# Fitting a minibinder to a pyridoxamine 5'-phosphate oxidase family protein

A phenylalanine on a strand marks this site, with a leucine and an isoleucine nearby and arginines around the margins. It belongs to the target, a pyridoxamine 5'-phosphate oxidase family protein from a Chloroflexota bacterium. The binder was a helical miniprotein of 88 residues.

Target sequence: MCRVCGRLPRHRPSAPPGHHEDSPPKRGFAMIVLTEEMRTAVNNALDDGHPVISTSVGGDGQPSLAFFGSTQVYSDDQLAVWVRNREGGFLQRIASNPHVAFLYRNPDFSQMWQFHGRARVVDDQQARDTIYDNSDKRERDRDPDRQGVAVVIDLDRVIERGQVTMER

Starting binder: HRPPPSLAALLLMALLMSDQMAKLAKEGIDPMSEDGMRRAAERVKEEYGDPVANDEAARELAREVGVDDLDEALREMKENFDYEFFLN

A model of the two together, with the target as the first chain:
């Protein structure tokens, strides 16, 4: 059970003027720290038969959906994928607009999560090796020569069944 | 040339395919292969053909993704959907 602060902060800016001229109070959501449940589910998604769905939007504004079997937790607040199709639309779309959403759903455990963030290609060999080696064997077997592209998603928001529970 | 399905219809199809992909994985078929995705799409079309609009599983998914007109979305999926929409 994630104890994310779901309450809005109680701010009463009727106090001295110095508090209210800037912006409305921020919501009191937790920082992004991916849970063990999320790590286990995402890292086993392909084996469990629930590959993560990615969404991306290119320069023409057209959303695109694809299944990414290599989706993995890269850190406490990052996902990663190994993108096998170097000429594919995903890489073109994120170059134009880095904002992506990754959706995981497993109804057997009532799990439905969206991970919103910004995708970027990473070129350093250590990151490439980590992301490739942590991908499911079936994904690695489709790219035995490591010709793909490592992509990291820096998370901005986590949504659980329609509710924001973590936010940068 | 027909226009591509709406985003809502594509998302609904992807989630229905995910259910079939889980079944195919248990049968030993790689759900991320082109053959696996094609089979998943075929199973969705067969299971959710006419009169699919009354299927409770499809209705539940439609509610979860915010599809307003399930019958129209499923008709678009049946008429226009190609598993190639999801190839990377």
């Amino acid at each position: 059970m994630c104890r994310v602060c779901g309450r809005l902060p109680r701010h009463r800016p009727s106090a001295p003027p110095g508090h209210h001229e800037d912006s409305p109070p921020k919501r009191g959501f937790a920082m992004i720290v991916l849970t063990e449940e999320m790590r286990t589910a995402v890292n086993n998604a392909l084996d469990d038969g629930h590959p993560v769905i990615s969404t991306s939007v290119g320069g023409d504004g057209q959303p695109s959906l694809a299944f990414f079997g290599s989706t993995q937790v890269y850190s406490d607040d990052q996902l990663a994928v190994w993108v096998r199709n170097r000429e594919g639309g995903f890489l073109q779309r994120i170059a134009s607009n880095p904002h992506v959403a990754f959706l995981y759903r497993n109804p057997d455990f009532s799990q439905m999560w969206q991970f919103h963030g910004r995708a970027r290609v990473v070129d350093d060999q250590q990151a490439r090796d980590t992301i490739y080696d942590n991908s499911d064997k079936r994904e690695r077997d489709r790219d035995p020569d490591r010709q793909g592209v490592a992509v990291v998603i820096d998370l901005d928001r986590v949504i659980e069944r329609g509710q924001v529970t973590m936010e940068r | 040339h027909r226009p591509p399905p709406s985003l809502a219809a594509l998302l609904l199809m992807a989630l229905l395919m995910s259910d079939q992909m889980a079944k195919l994985a248990k049968e030993g078929i790689d759900p991320m292969s082109e053959d696996g995705m094609r089979r998943a799409a075929e199973r969705v079309k067969e299971e959710y053909g006419d009169p699919v609009a009354n299927d409770e599983a499809a209705r539940e998914l439609a509610r979860e993704v915010g599809v307003d007109d399930l019958d129209e979305a499923l008709r678009e999926m049946k008429e226009n959907f190609d598993y190639e929409f999801f190839l990377n």

Every structure and every verdict on binding here was computed, not measured.

The binder's first helix lay across target I53, L65 and the phenylalanine, F67. Its third helix approached target R105, and its C-terminal tail ran along target L65 to F68. Each design was made from the best one so far, called the reference, and compared with it.

## The tail and the end of the first helix

The first design was A25->S + N88->E. Binder A25, late in the first helix, grazed target G49, and the terminal N88 rested against target F68. The design ranked higher and became the reference. S25 only brushed target D47 and G49, whereas E88 lay against target A66, hydrogen-bonded to the backbone of F90 and formed a salt bridge with R93. Binder E64 lost a salt bridge to target R161. A carboxylate suits the start of a helix with an arginine close by, so E88 seemed the likelier cause.

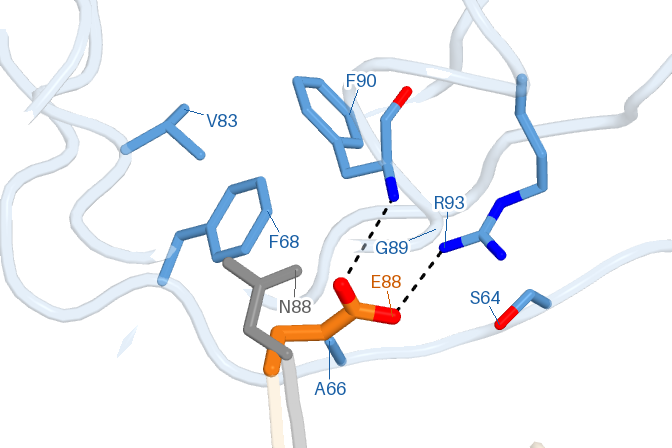
N88->E near target A66, F68, F90 and R93, with the old side chain gray, the new one orange and target residues blue. Throughout, dashed lines are the polar contacts of just the one model drawn; a bond that most other predictions lack is treated as absent in the text.

I29->V + A62->L changed a loop residue and a third-helix residue, neither in steady contact with the target. The pair was predicted to be helpful and was carried forward. The new side chains did not engage the target either, so the contacts do not explain the gain.

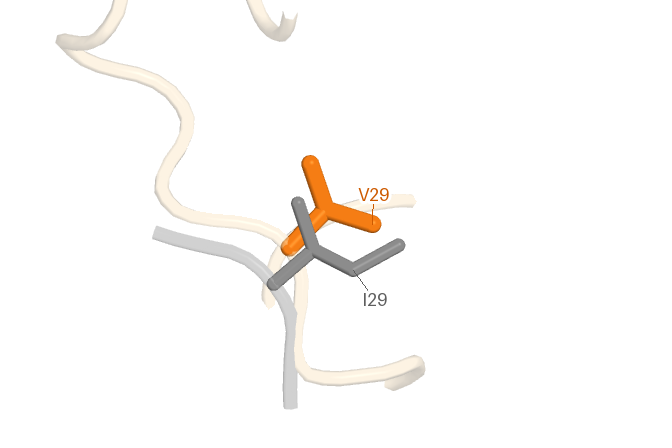
I29->V, with no target residue close enough to draw.

S25->A + L70->P restored alanine where serine had skimmed target D47 and G49, and replaced a fourth-helix leucine outside the interface. The ranking hardly moved, and the reference stayed. A25 brushed only G49, and P70 made no lasting contact. The serine thus looked dispensable, which pointed again to E88 for the first gain.

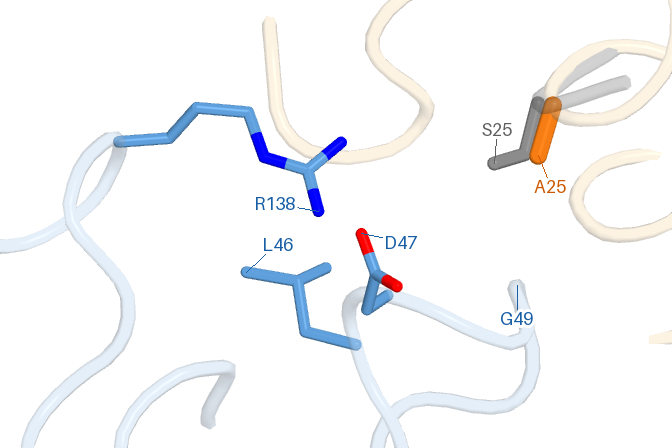
S25->A beside target L46, D47, G49 and R138.

In A22->N + E64->Q, the alanine had shared a backbone hydrogen bond with target G49. The glutamate had leaned on target M112 and paired with R105 and, in this comparison, R161. The mutations were predicted to be harmless but brought no gain and were not kept. N22 hydrogen-bonded to target H50 and the backbone of D48 and G49, while Q64 retained only M112. New hydrogen bonds may have offset lost salt bridges, or neither mattered much.

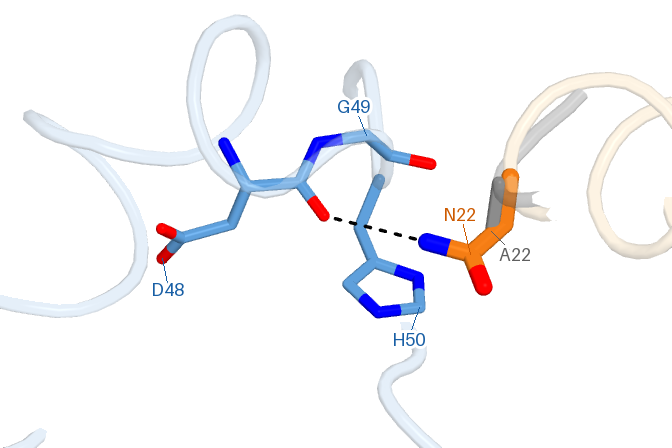
A22->N beside target D48, G49 and H50.

## The supporting helices and the loops

A57->P + R59->K altered two third-helix residues that had no steady hold on the target. By the model, this design was more likely to bind, and it became the reference. P57 and K59 also stayed out of the interface, leaving the result unexplained by contacts. Proline can favor the first turn of a helix, so an effect on the binder's own shape is conceivable, but neither mutation was tested alone.

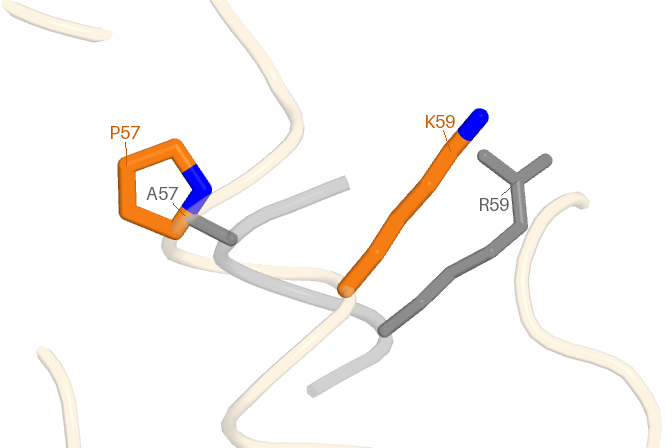
A57->P and R59->K, with no target residue near enough to show.

Next came E60->Q + F85->Y. Binder E60 had no regular target partner, and F85, in the tail, just reached target L65. The design ranked level with the reference and was set aside. Q60 remained unengaged and Y85 kept the same glancing contact, so the target probably saw little difference.

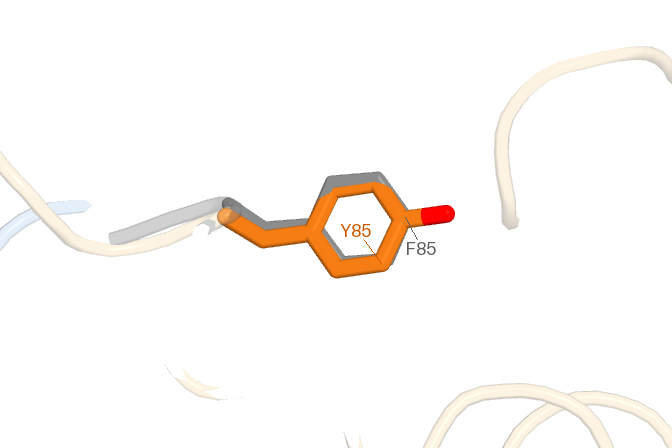
F85->Y, with no target residue within drawing distance.

The tyrosine returned in E34->P + F85->Y, again replacing the ring that grazed target L65, now with a mutation at a second-helix position clear of the target. Predicted binding was about unchanged, and the reference held. P34 found no partner and Y85 still skimmed L65. Binder E88 gained a hydrogen bond to the backbone of target G89, without evident benefit.

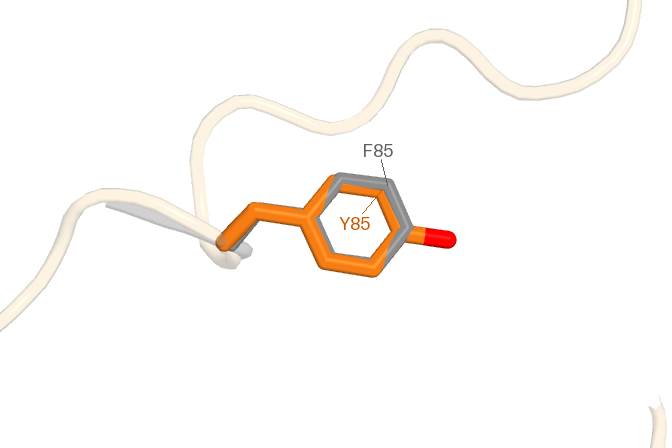
F85->Y in this design, with no target residue close enough to appear.

M32->D + E88->S replaced two well-connected residues. Binder M32 had nestled against target L46, P51 and F67. E88 by now touched target A66, F68 and F90, hydrogen-bonded with N85 and F90, and paired with R93. The combination was predicted to be harmless, though it was not adopted. S88 kept only F68, while D32 stayed on L46 and formed a salt bridge with target R142, close to the like charge of target E139. The new bridge may have compensated for the losses; in any case, neither original side chain was indispensable.

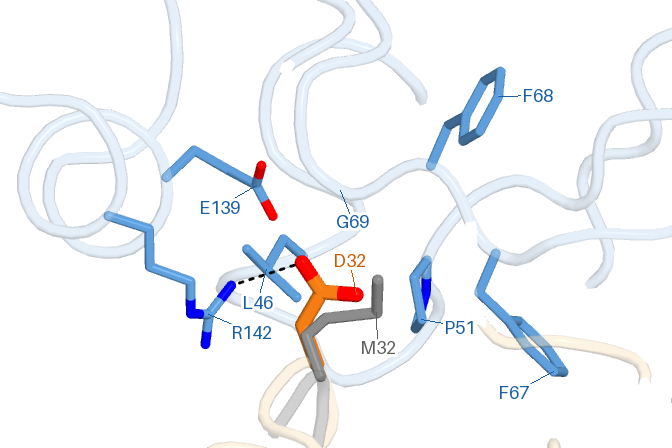
M32->D among target L46, P51, F67, E139 and R142.

E60->Q + E72->A removed charges from the third and fourth helices, at positions without steady target contact. The design ranked about the same, leaving the reference in place. Neither replacement engaged the target, which suggests these charges contributed little.

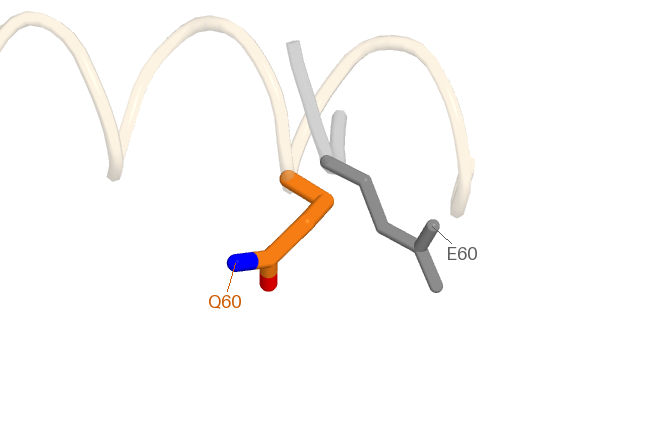
E60->Q, with no target residue near enough to draw.

## The hydrophobic strands and their charged rim

In A14->W + S33->E, the first-helix alanine had sat against target I53, and the loop serine had lightly touched target R142. The pair was predicted to destabilize the complex and was dropped. W14 spread over target I53, L65, A66 and F67, and E33 formed a salt bridge with R142. However, binder L11 and F86 came off L65, and E88 came off target F68. The bulky indole probably wedged apart surfaces that had fitted closely, although E33 could share the blame.

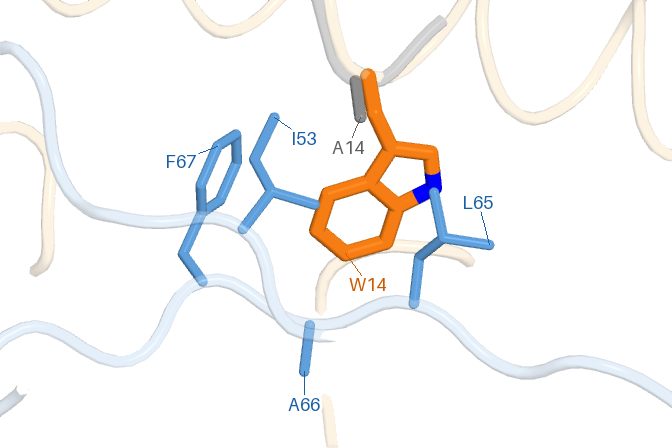
A14->W with target I53, L65, A66 and F67.

L10->F + D19->Y put aromatic rings in place of a leucine lying on target L65 and an aspartate paired with target R105. By the model, binding was about as likely as before, so the reference remained. F10 covered target S64 as well as L65, Y19 had no steady contact, and binder E88 again left target F68. Position 10 apparently had room for a ring, and the D19 salt bridge seemed expendable in this combination.

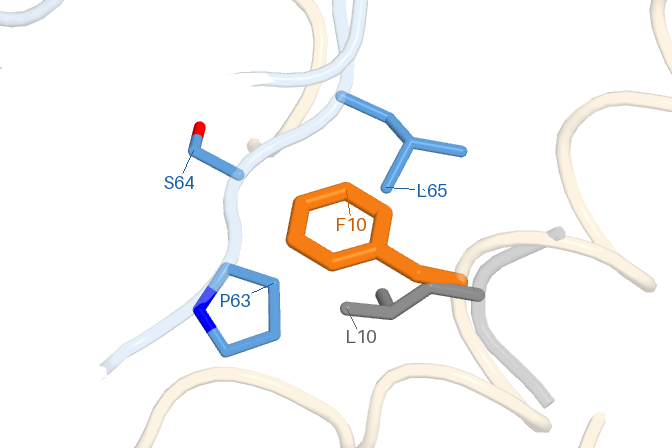
L10->F beside target P63, S64 and L65.

K26->R + D30->P changed a lysine that just reached target D108 and an aspartate that bridged to target R142. The predicted effect was neutral, and neither mutation was retained. R26 formed a salt bridge with D108, P30 merely grazed target R138, and binder P31 settled against target G49. One ion pair had plausibly been traded for another.

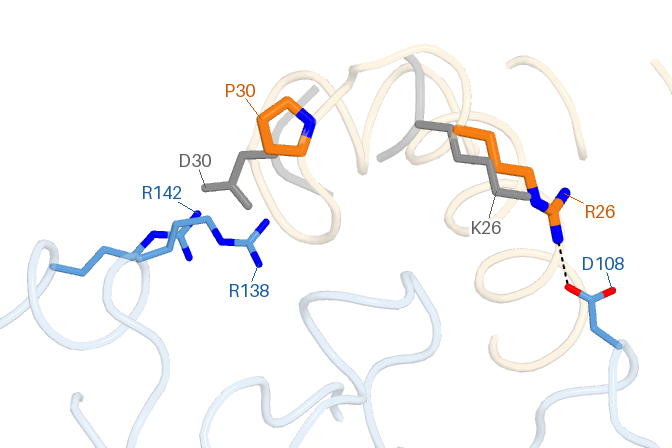
K26->R and D30->P with target D108, R138 and R142.

L10->I + L61->K replaced two leucines, the first resting on target L65 and the second on target R105. This design ranked far lower and was discarded. I10 still lay on L65, but K61 placed a positive charge beside R105. Repulsion where there had been nonpolar packing is the most natural explanation. Isoleucine also suits a helix less well than leucine does, and its share could not be separated.

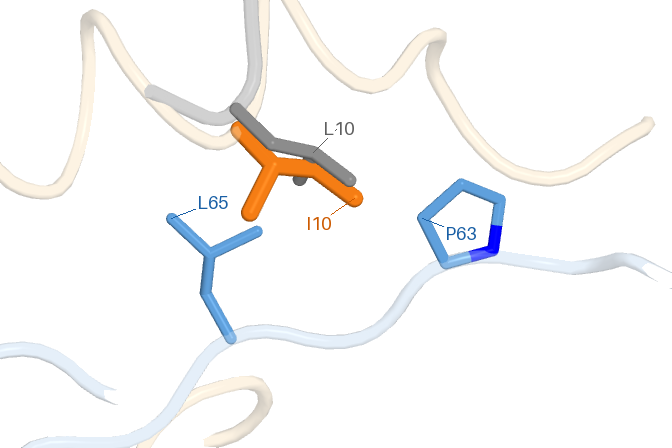
L10->I beside target P63 and L65.

## The tail along the target strand

F86->H + E88->R changed the tail at two points. Binder F86 had covered target L65 and F67, and E88 had held its network around target F90 and R93. The mutations were predicted to be harmful and were not kept. H86 made only faint contact with target L65, A66 and F67. R88 touched target F68 and made a backbone hydrogen bond with F67, but the links to F90 and R93 were gone. A more polar ring on a hydrophobic patch and a reversed charge near R93 could each have contributed.

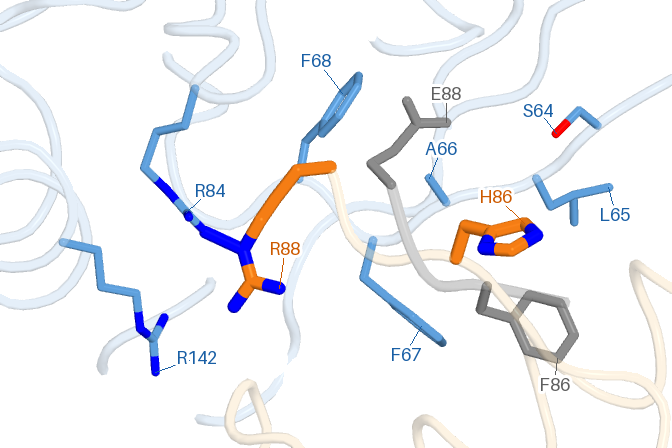
F86->H and E88->R with target S64 through F68, R84 and R142.

In M21->N + F86->I, both original residues had pressed on target F67, and F86 on target L65 too. The model made this design less likely to bind, and the reference stood. N21 only skimmed target G49, P51 and F67, while I86 kept F67 but lost L65. Thinner hydrophobic cover was the probable cost, even though binder L7, L15 and A22 picked up contacts.

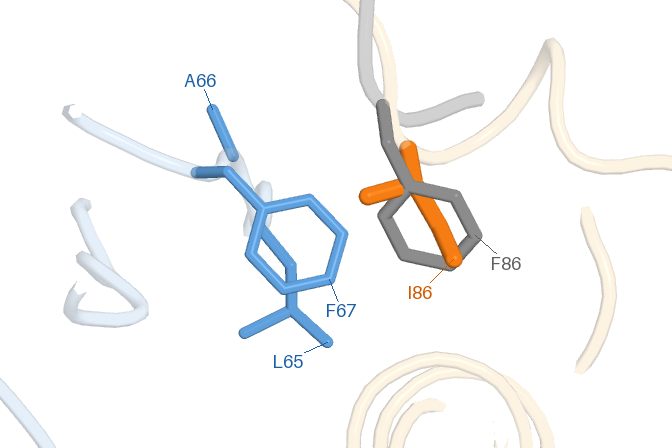
F86->I beside target L65, A66 and F67.

P4->S + E88->I altered both ends of the binder: a proline lying against target Q62, and the glutamate tied to target N85, F90 and R93. The design ranked lower and was rejected. S4 maintained the Q62 contact, whereas I88 touched only target F68. Losing the polar network may have hurt, but serine at 88 had been tolerated alongside D32. A nonpolar terminus, the lack of a compensating bridge or the loss of proline's rigidity might account for the difference.

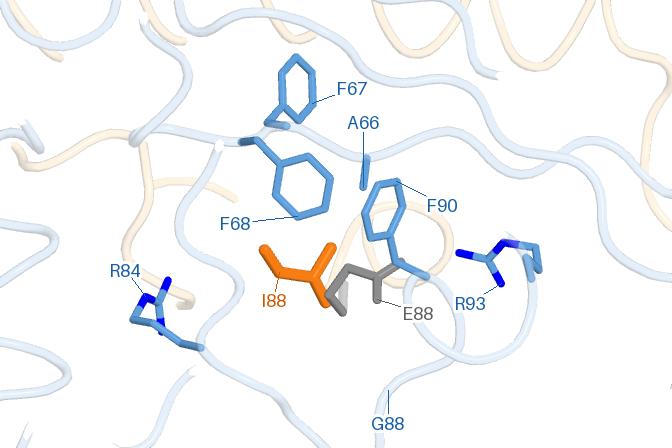
E88->I among target A66, F67, F68, F90 and R93.

L15->I + E88->L exchanged a leucine that leaned on target R105 and, again, the glutamate paired with target R93. The mutations were predicted to destabilize the complex and were left behind. I15 scarcely reached R105, and L88 had only slight contact with target A66, N85 and R93. Both positions loosened, so either could have been responsible.

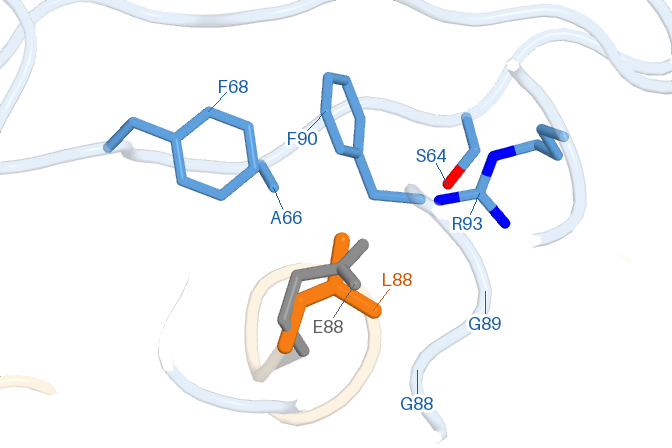
E88->L among target A66, F68, G89, F90 and R93.

## The interface as a whole

The best design was the reference established by A57->P + R59->K, which also carried A25->S + N88->E and I29->V + A62->L. It ranked far higher than the start, and its interface was predicted with confidence.

Final binder: HRPPPSLAALLLMALLMSDQMAKLSKEGVDPMSEDGMRRAAERVKEEYGDPVANDEPAKELLREVGVDDLDEALREMKENFDYEFFLE

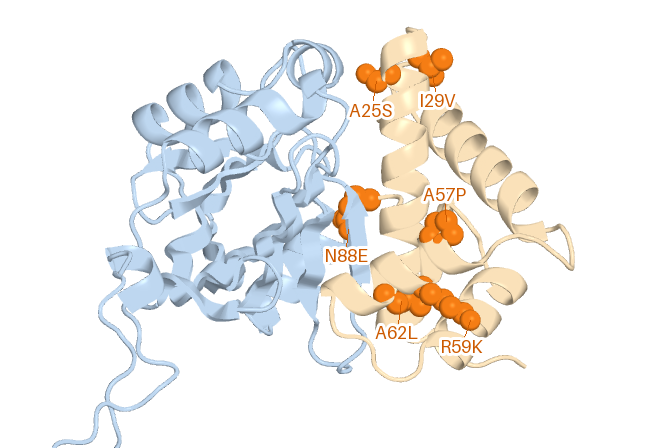
The whole final complex, with the target pale blue, the binder pale orange and side chains that differ from the start as orange spheres.

The predictions favor close hydrophobic cover of the target's strands: binder L10 and L11 on target L65, binder M17 and M21 on target F67, and a phenylalanine at 86 spanning both. They favor a small residue at 14, facing target I53. Around target R105, they favor leucines at binder 15 and 61, while the salt bridges from binder D19 and E64 each appeared negotiable. At 88 they favor glutamate, reaching target R93 and the F90 backbone, although serine was tolerated when aspartate replaced binder M32. Positions outside the interface also deserve attention, since two gains arose there.

The changes to avoid, all inferred from paired mutations, are a positive charge at 61 above all, then bulk at 14, smaller or more polar residues at 21 and 86, and arginine or an aliphatic side chain at 88.